Computed substitutions in a 66-residue helical minibinder for an ABM domain-containing protein

The target was an ABM domain-containing protein from the Terrabacteria group; the sequence shown may be one domain of it.

Target sequence: MAIAIIADVPGQTKEGYEQTIRLLGDALKEAHGFIMHFSYPVEGGWHVVEVWESSRDAAEWFARHVHPNLPPDIKPERHVQELHTLIRR

Starting binder sequence: SREERIMNLLLIYDDFYYLAREIKKGGSSEEALRKLAYRLYKEAKENGVDLDEEDLDEIYEVMKEL

The predicted pose of the binder on its target:
């Protein structure tokens, strides 16, 4: 079942986020089950939203690529929403 | 499904997902995975997640398949 992941990333900065995207962004585009990623700043950190074909695909991506490459003081707080409808261009 | 709910839980509690994979890399140990599953179960319940004893069993079964 397709899902949306909403991550609140306390303490993340524009520079920290952009460094992570430079490191991982090309691999993310090719990740199995990846659909979409967008982000924006919020007070005290960063918000990241992703859409995946399954929770398992997202969890495999995070464990393989994201977890090993995050600074130790950056701990994303993720919320998962199962999607009823997904329409994309 | 119960499996999908447990996978969503592991996505939220991704430190436990990572640790389960590391335990499996070192050669699967039923005792170690059962202890890890129980720790996730307790921590999630303390944070207000509604989990029953069948969910504990499912956490372990999902971890075995990572």
């Amino acid at each position: 079942m397709a899902i949306a992941i909403i991550a609140d990333v306390p303490g993340q900065t524009k520079e920290g986020y952009e460094q992570t995207i430079r490191l991982l962004g090309d691999a993310l585009k090719e990740a199995h089950g990846f659909i979409m990623h967008f982000s924006y700043p919020v007070e005290g950190g960063w918000h990241v939203v992703e859409v995946w074909e399954s929770s398992r695909d997202a969890a495999e991506w995070f464990a393989r690529h994201v977890h090993p490459n995050l600074p130790p003081d950056i701990k994303p707080e993720r919320h998962v929403q199962e999607l009823h409808t997904l329409i994309r261009r | 499904s119960r499996e999908e709910r447990i996978m969503n839980l592991l996505l939220i509690y991704d430190d436990f997902y990572y640790l389960a994979r590391e335990i499996k890399k070192g050669g699967s140990s039923e005792e170690a995975l059962r202890k890890l599953a129980y720790r996730l179960y307790k921590e999630a319940k303390e944070n207000g997640v509604d989990l029953d004893e069948e969910d504990l069993d499912e956490i372990y079964e999902v971890m075995k398949e990572l």

The structures and the binding outcomes reported here are all computed predictions, and none has been tested by experiment.

The site on the target combined a helical face, running from Ser55 to Pro68, with strand residues Ile3, Ile5, Arg78, Val80 and Glu82. Its middle was nonpolar, formed by Ala58, Ala59, Phe62, Ala63, Ile5 and Val80, and charged residues, among them Arg56, Glu60, Arg64, Arg78 and Glu82, lay around it. The binder met this surface mainly with its first two helices. On helix 1, Leu11 reached into the nonpolar middle, Met7 touched the target's Ser55 and Arg56, and Asn8 hydrogen-bonded to the target's Ser55 and Glu82. On helix 2, Asp14 formed a salt bridge with the target's Arg78, Tyr17 and Tyr18 lay along the target's helices, and Arg21 formed a salt bridge with the target's Glu60. This was the first working design.

The first variant carried two substitutions, L10F on helix 1 and Y17F on helix 2. By the model it was about as likely to bind as the working design, which was kept. The binder's Leu10 had no steady contact with the target, whereas Tyr17 touched the target's Ala59 and Ala63 and hydrogen-bonded to Glu60. Phenylalanine has no hydroxyl with which to make that bond. Neither new side chain was placed with confidence, so the contacts do not show why the change was neutral, and the two effects cannot be separated.

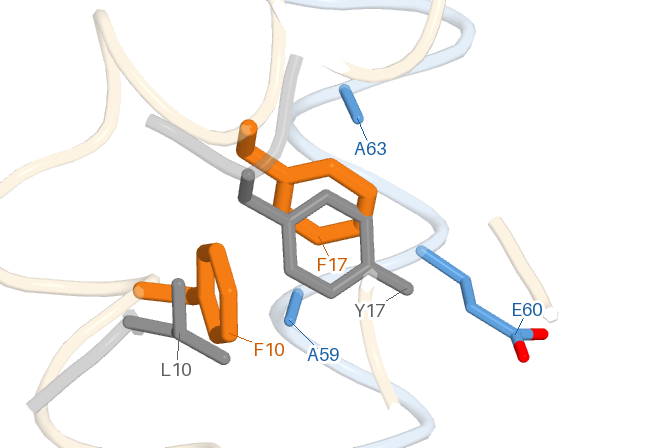
Close-up of L10F and Y17F, with the old side chains in gray, the new ones in orange and the target's Ala59, Glu60 and Ala63 in blue. These views use one predicted model apiece and draw its polar contacts as dashes; the discussion ignores those that don't recur across predictions.

The next variant tested I12D, on helix 1. It was less likely to bind, by the model, and the working design stayed as it was. Ile12 had rested against the target's Val80. Aspartate puts a negative charge where one nonpolar side chain had met another, which probably accounts for the loss, although the position of the new side chain was uncertain.

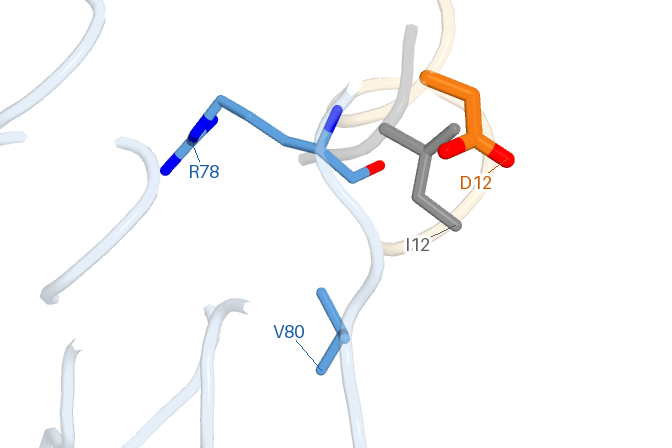
Close-up of I12D beside the target's Arg78 and Val80.

At position 8 of helix 1, the substitution N8M gave a variant about as likely to bind as the working design, by the model, and it was not carried forward. The hydrogen bonds from Asn8 to the target's Ser55 and Glu82 were gone, while Met8 touched Val80 and Glu82. Elsewhere, the binder's Met7 lost its contact with Ser55, and Arg21 lost its salt bridge with Glu60. Methionine's nonpolar contact may have offset the missing polar ones.

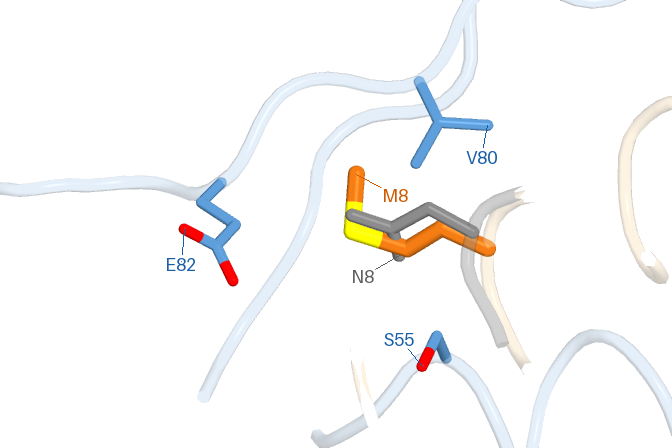
Close-up of N8M with the target's Ser55, Val80 and Glu82.

L66F changed the binder's last residue, in the loop after helix 4. The model rated this variant about as likely to bind, so the working design was unchanged. Leu66 had made only slight contact with the target's Arg56, and the phenylalanine had no reliable placement. With so little contact at the start, a neutral result is unsurprising.

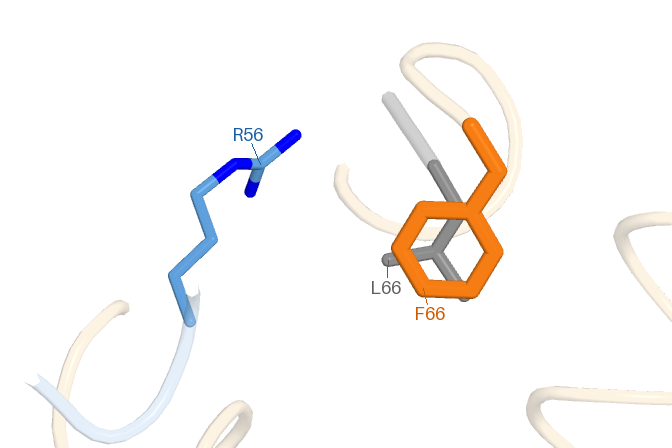
Close-up of L66F near the target's Arg56.

L11F replaced the leucine at the center of helix 1's contact surface. This variant was less likely to bind, by the model, and was set aside. Leu11 had touched six target residues: Ile5, Ser55, Ala58, Ala59, Phe62 and Val80. Phenylalanine is also nonpolar, so its larger size is the likelier problem in a space that leucine already filled. Its pose was not predicted with confidence, which leaves this an inference.

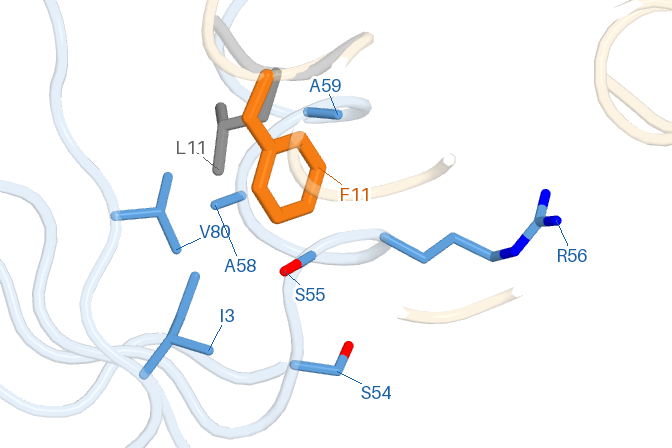
L11F laid onto the earlier design's pose, with the target's Ile3, Ser54, Ser55, Arg56, Ala58, Ala59 and Val80.

Two helix 2 substitutions, D14E and Y18H, were made together. The variant was less likely to bind, by the model, and the working design was retained. Asp14 had formed a salt bridge with the target's Arg78, and Tyr18 had lain against His67. Glutamate keeps the negative charge on a longer side chain, while histidine is a smaller, more polar ring than tyrosine. Neither was placed reliably, and the pair does not reveal which change did the harm.

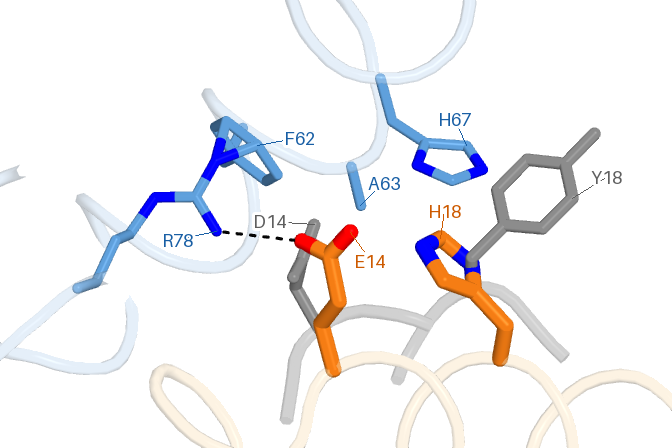
Close-up of D14E and Y18H with the target's Phe62, Ala63, His67 and Arg78.

L11Y put a different aromatic residue at position 11. The variant came out less likely to bind, by the model, and was not kept. The leucine's contacts with the target's nonpolar middle were again replaced by a side chain of uncertain position. Tyrosine is larger than leucine and adds a polar hydroxyl, and either feature could suit this space poorly.

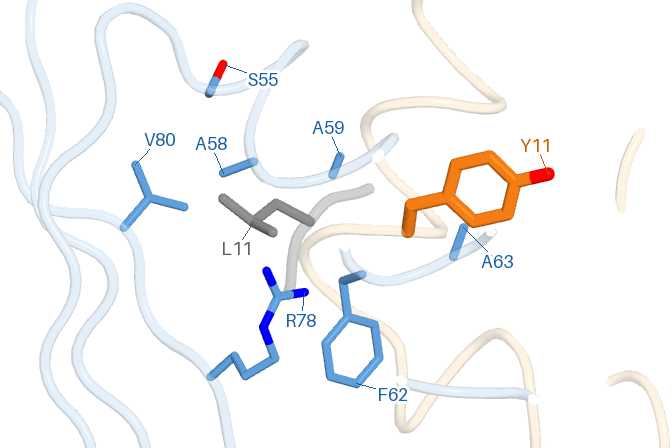
Close-up of L11Y with the target's Ser55, Ala58, Ala59, Phe62, Ala63, Arg78 and Val80.

With N8W, position 8 received a large aromatic side chain. By the model this variant was about as likely to bind, and the working design stood. Trp8 touched the target's Val80 and Glu82 but lost the hydrogen bonds made by Asn8. Around it, the binder's Asp15 gained a hydrogen bond to His67 and Tyr18 a contact with Pro68, while Leu11 exchanged Ala58 for Arg78 and Arg21 lost its salt bridge with Glu60. These gains and losses may roughly have canceled.

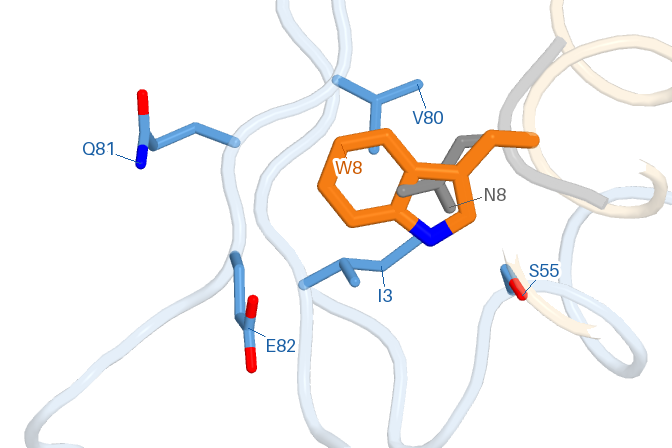
Close-up of N8W with the target's Ile3, Ser55, Val80, Gln81 and Glu82.

L11G removed the side chain at position 11 altogether. The variant was less likely to bind, by the model, and the leucine was kept. Glycine has no side chain with which to fill the space among the target's Ile5, Ala58, Ala59, Phe62 and Val80, which is the probable reason for the loss.

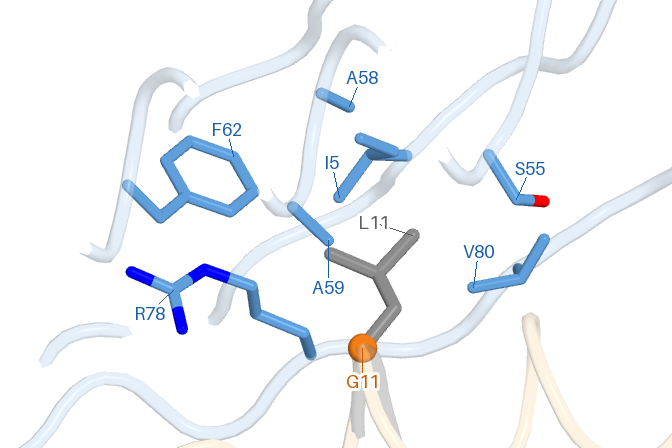
L11G laid onto the earlier design's pose, with the target's Ile5, Ser55, Ala58, Ala59, Phe62, Arg78 and Val80.

A32E, on helix 3, was combined with L66I, at the end of the chain. This variant was more likely to bind, by the model, and became the working design. Residue 32 had no steady contact with the target before or after, and residue 66 still only grazed Arg56. The shifts came elsewhere: the binder's Leu11 now touched Arg78 and Asp15 reached His67, while Asn8 lost its hydrogen bond to Glu82 and Arg21 its salt bridge with Glu60. The direct contacts do not explain the gain, and it cannot be assigned to either substitution.

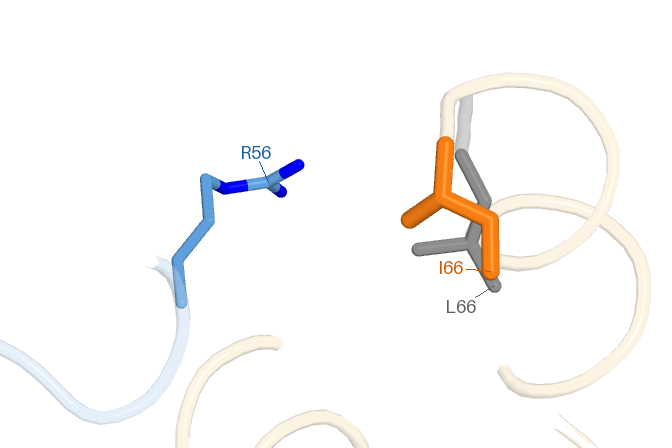
Close-up of L66I near the target's Arg56.

Y18S was then made alone on helix 2. The variant was much less likely to bind, by the model, so the tyrosine remained. Tyr18 had lain against the target's His67. Serine is small and has no ring to cover that surface, a likely cause of the drop, though its own position was not predicted with confidence.

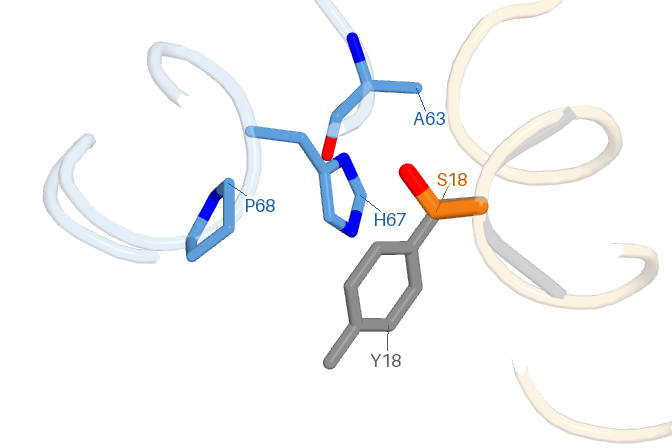
Y18S laid onto the earlier design's pose, with the target's Ala63, His67 and Pro68.

R21Y changed a residue further along helix 2. It made the variant more likely to bind, by the model, and was carried forward. In the working design, Arg21 had come to sit near the target's Arg64, one positive charge beside another. Tyr21 instead laid its ring against Arg64, so relief of that repulsion is a reasonable explanation. The binder's Asp14 also gained contact with Phe62 and Tyr18 with Ala63, although Asp15 lost its contacts with His67 and its salt bridge with Lys75.

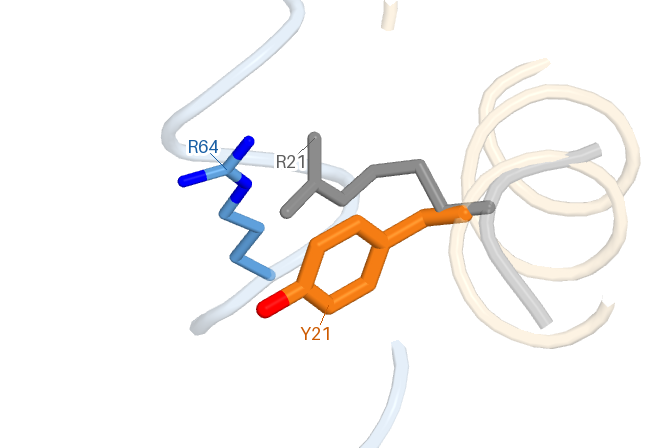
Close-up of R21Y beside the target's Arg64.

L11Y was tried again in this newer design, together with E65L on helix 4. By the model, the variant was much less likely to bind, and neither substitution was kept. Leu11 had touched the target's Ile5, Ser55, Ala59, Phe62, Arg78 and Val80, and Glu65 had only brushed Arg56. The result agrees with the earlier loss from L11Y alone, but the share due to E65L is unknown, and neither new side chain had a dependable position.

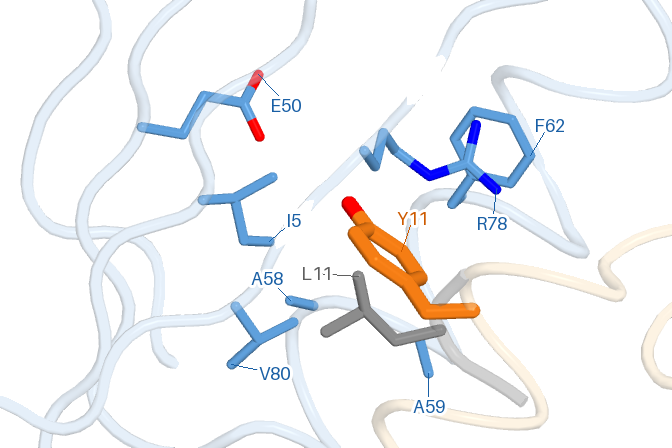
Close-up of L11Y with the target's Ile5, Glu50, Ala58, Ala59, Phe62, Arg78 and Val80.

M7A shortened a side chain on helix 1. The variant was much more likely to bind, by the model, and replaced the working design. Ala7 still touched the same two target residues as Met7, Ser55 and Arg56. In addition, the backbone of the binder's Leu11 now hydrogen-bonded to Arg78, and Ile66 met Arg64. The smaller side chain may let helix 1 settle better against the target, but these modest changes do not fully account for so large a gain.

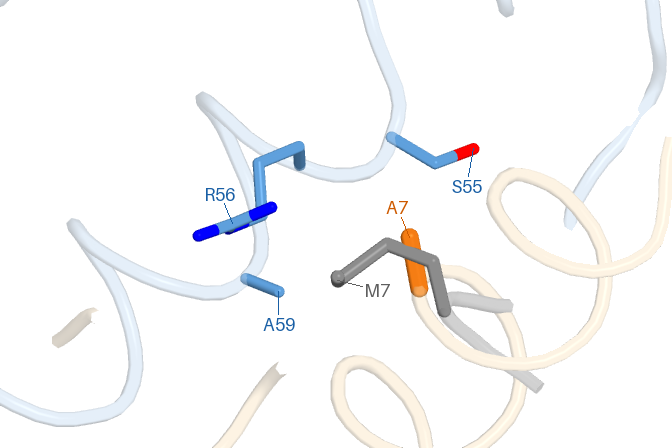
Close-up of M7A with the target's Ser55, Arg56 and Ala59.

Y17I and Y18Q replaced both neighboring tyrosines on helix 2. This variant was much less likely to bind, by the model, and was dropped. Tyr17 had hydrogen-bonded to the target's Arg56 and touched Ala59, Glu60 and Ala63; Ile17 kept only Ala63 of these and added His67. Tyr18 had covered Ala63, His67 and Pro68, while Gln18 met His67 alone. Leu11 also lost its backbone hydrogen bond to Arg78. Loss of two aromatic rings is a plausible cause, but the separate contributions are unknown.

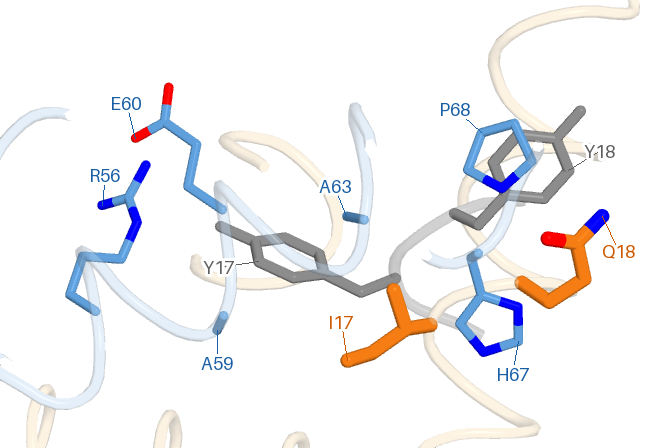
Close-up of Y17I and Y18Q with the target's Arg56, Ala59, Glu60, Ala63, His67 and Pro68.

N8H returned to position 8. It left the variant much less likely to bind, by the model, and asparagine was retained. His8 still touched the target's Val80 but lacked the hydrogen bond that Asn8 made to Ser55, and the backbone bond from Leu11 to Arg78 disappeared as well. The missing Ser55 bond cannot be the whole explanation, because methionine and tryptophan had also lost it, in the starting design, without a predicted penalty.

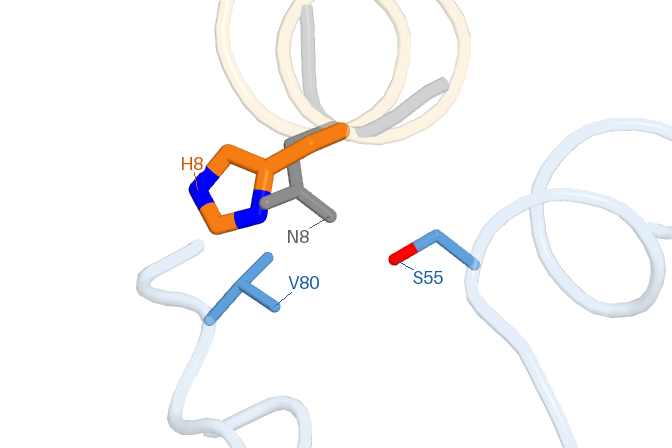
Close-up of N8H with the target's Ser55 and Val80.

The best design overall was therefore the one reached with M7A. It carried M7A, R21Y, A32E and L66I and, by the model, was much more likely to bind than the starting design, with a confidently predicted interface.

Best design sequence: SREERIANLLLIYDDFYYLAYEIKKGGSSEEELRKLAYRLYKEAKENGVDLDEEDLDEIYEVMKEI

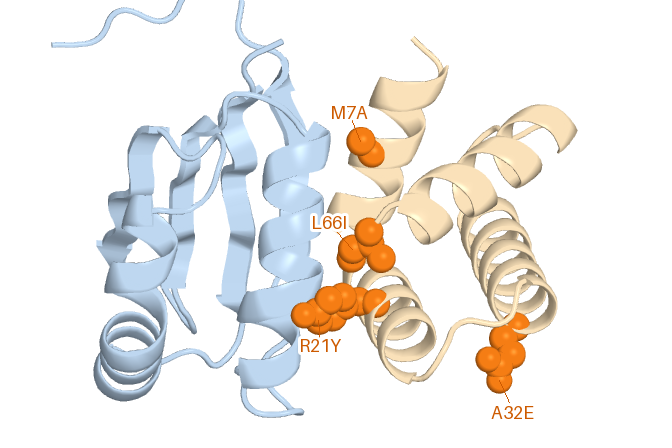
The whole final complex, with the target in pale blue, the binder in pale orange and the side chains that differ from the start as orange spheres.

Taken together, the predictions favor a binder that fills the target's nonpolar middle with a side chain of the right size. Leucine at position 11 did this among Ile5, Ala59, Phe62 and Val80; phenylalanine, tyrosine and glycine were all predicted to be worse there, so both oversized and missing side chains are best avoided. Position 12, facing Val80, favored nonpolar isoleucine over charged aspartate. Position 7, against Ser55 and Arg56, favored small alanine over methionine.

Along the target's helices, the predictions favor tyrosine at position 18, over Ala63, His67 and Pro68. Serine alone was costly there; histidine and glutamine also accompanied losses, but only alongside other substitutions. Tyrosine at 17 is a less certain preference, since its replacements were never tested alone. Position 21, next to Arg64, favored an aromatic ring over a second positive charge. Aspartate at 14 is worth keeping for its salt bridge with Arg78, although its one replacement was also part of a pair.

Asparagine at position 8 is a reasonable choice for its hydrogen bond to Ser55. Methionine and tryptophan were tolerated in the starting design, but histidine was predicted to be harmful in the improved one. The end of the chain, at position 66, touched the target only lightly and tolerated phenylalanine; isoleucine there arrived with A32E in a better design, so its own value remains unresolved.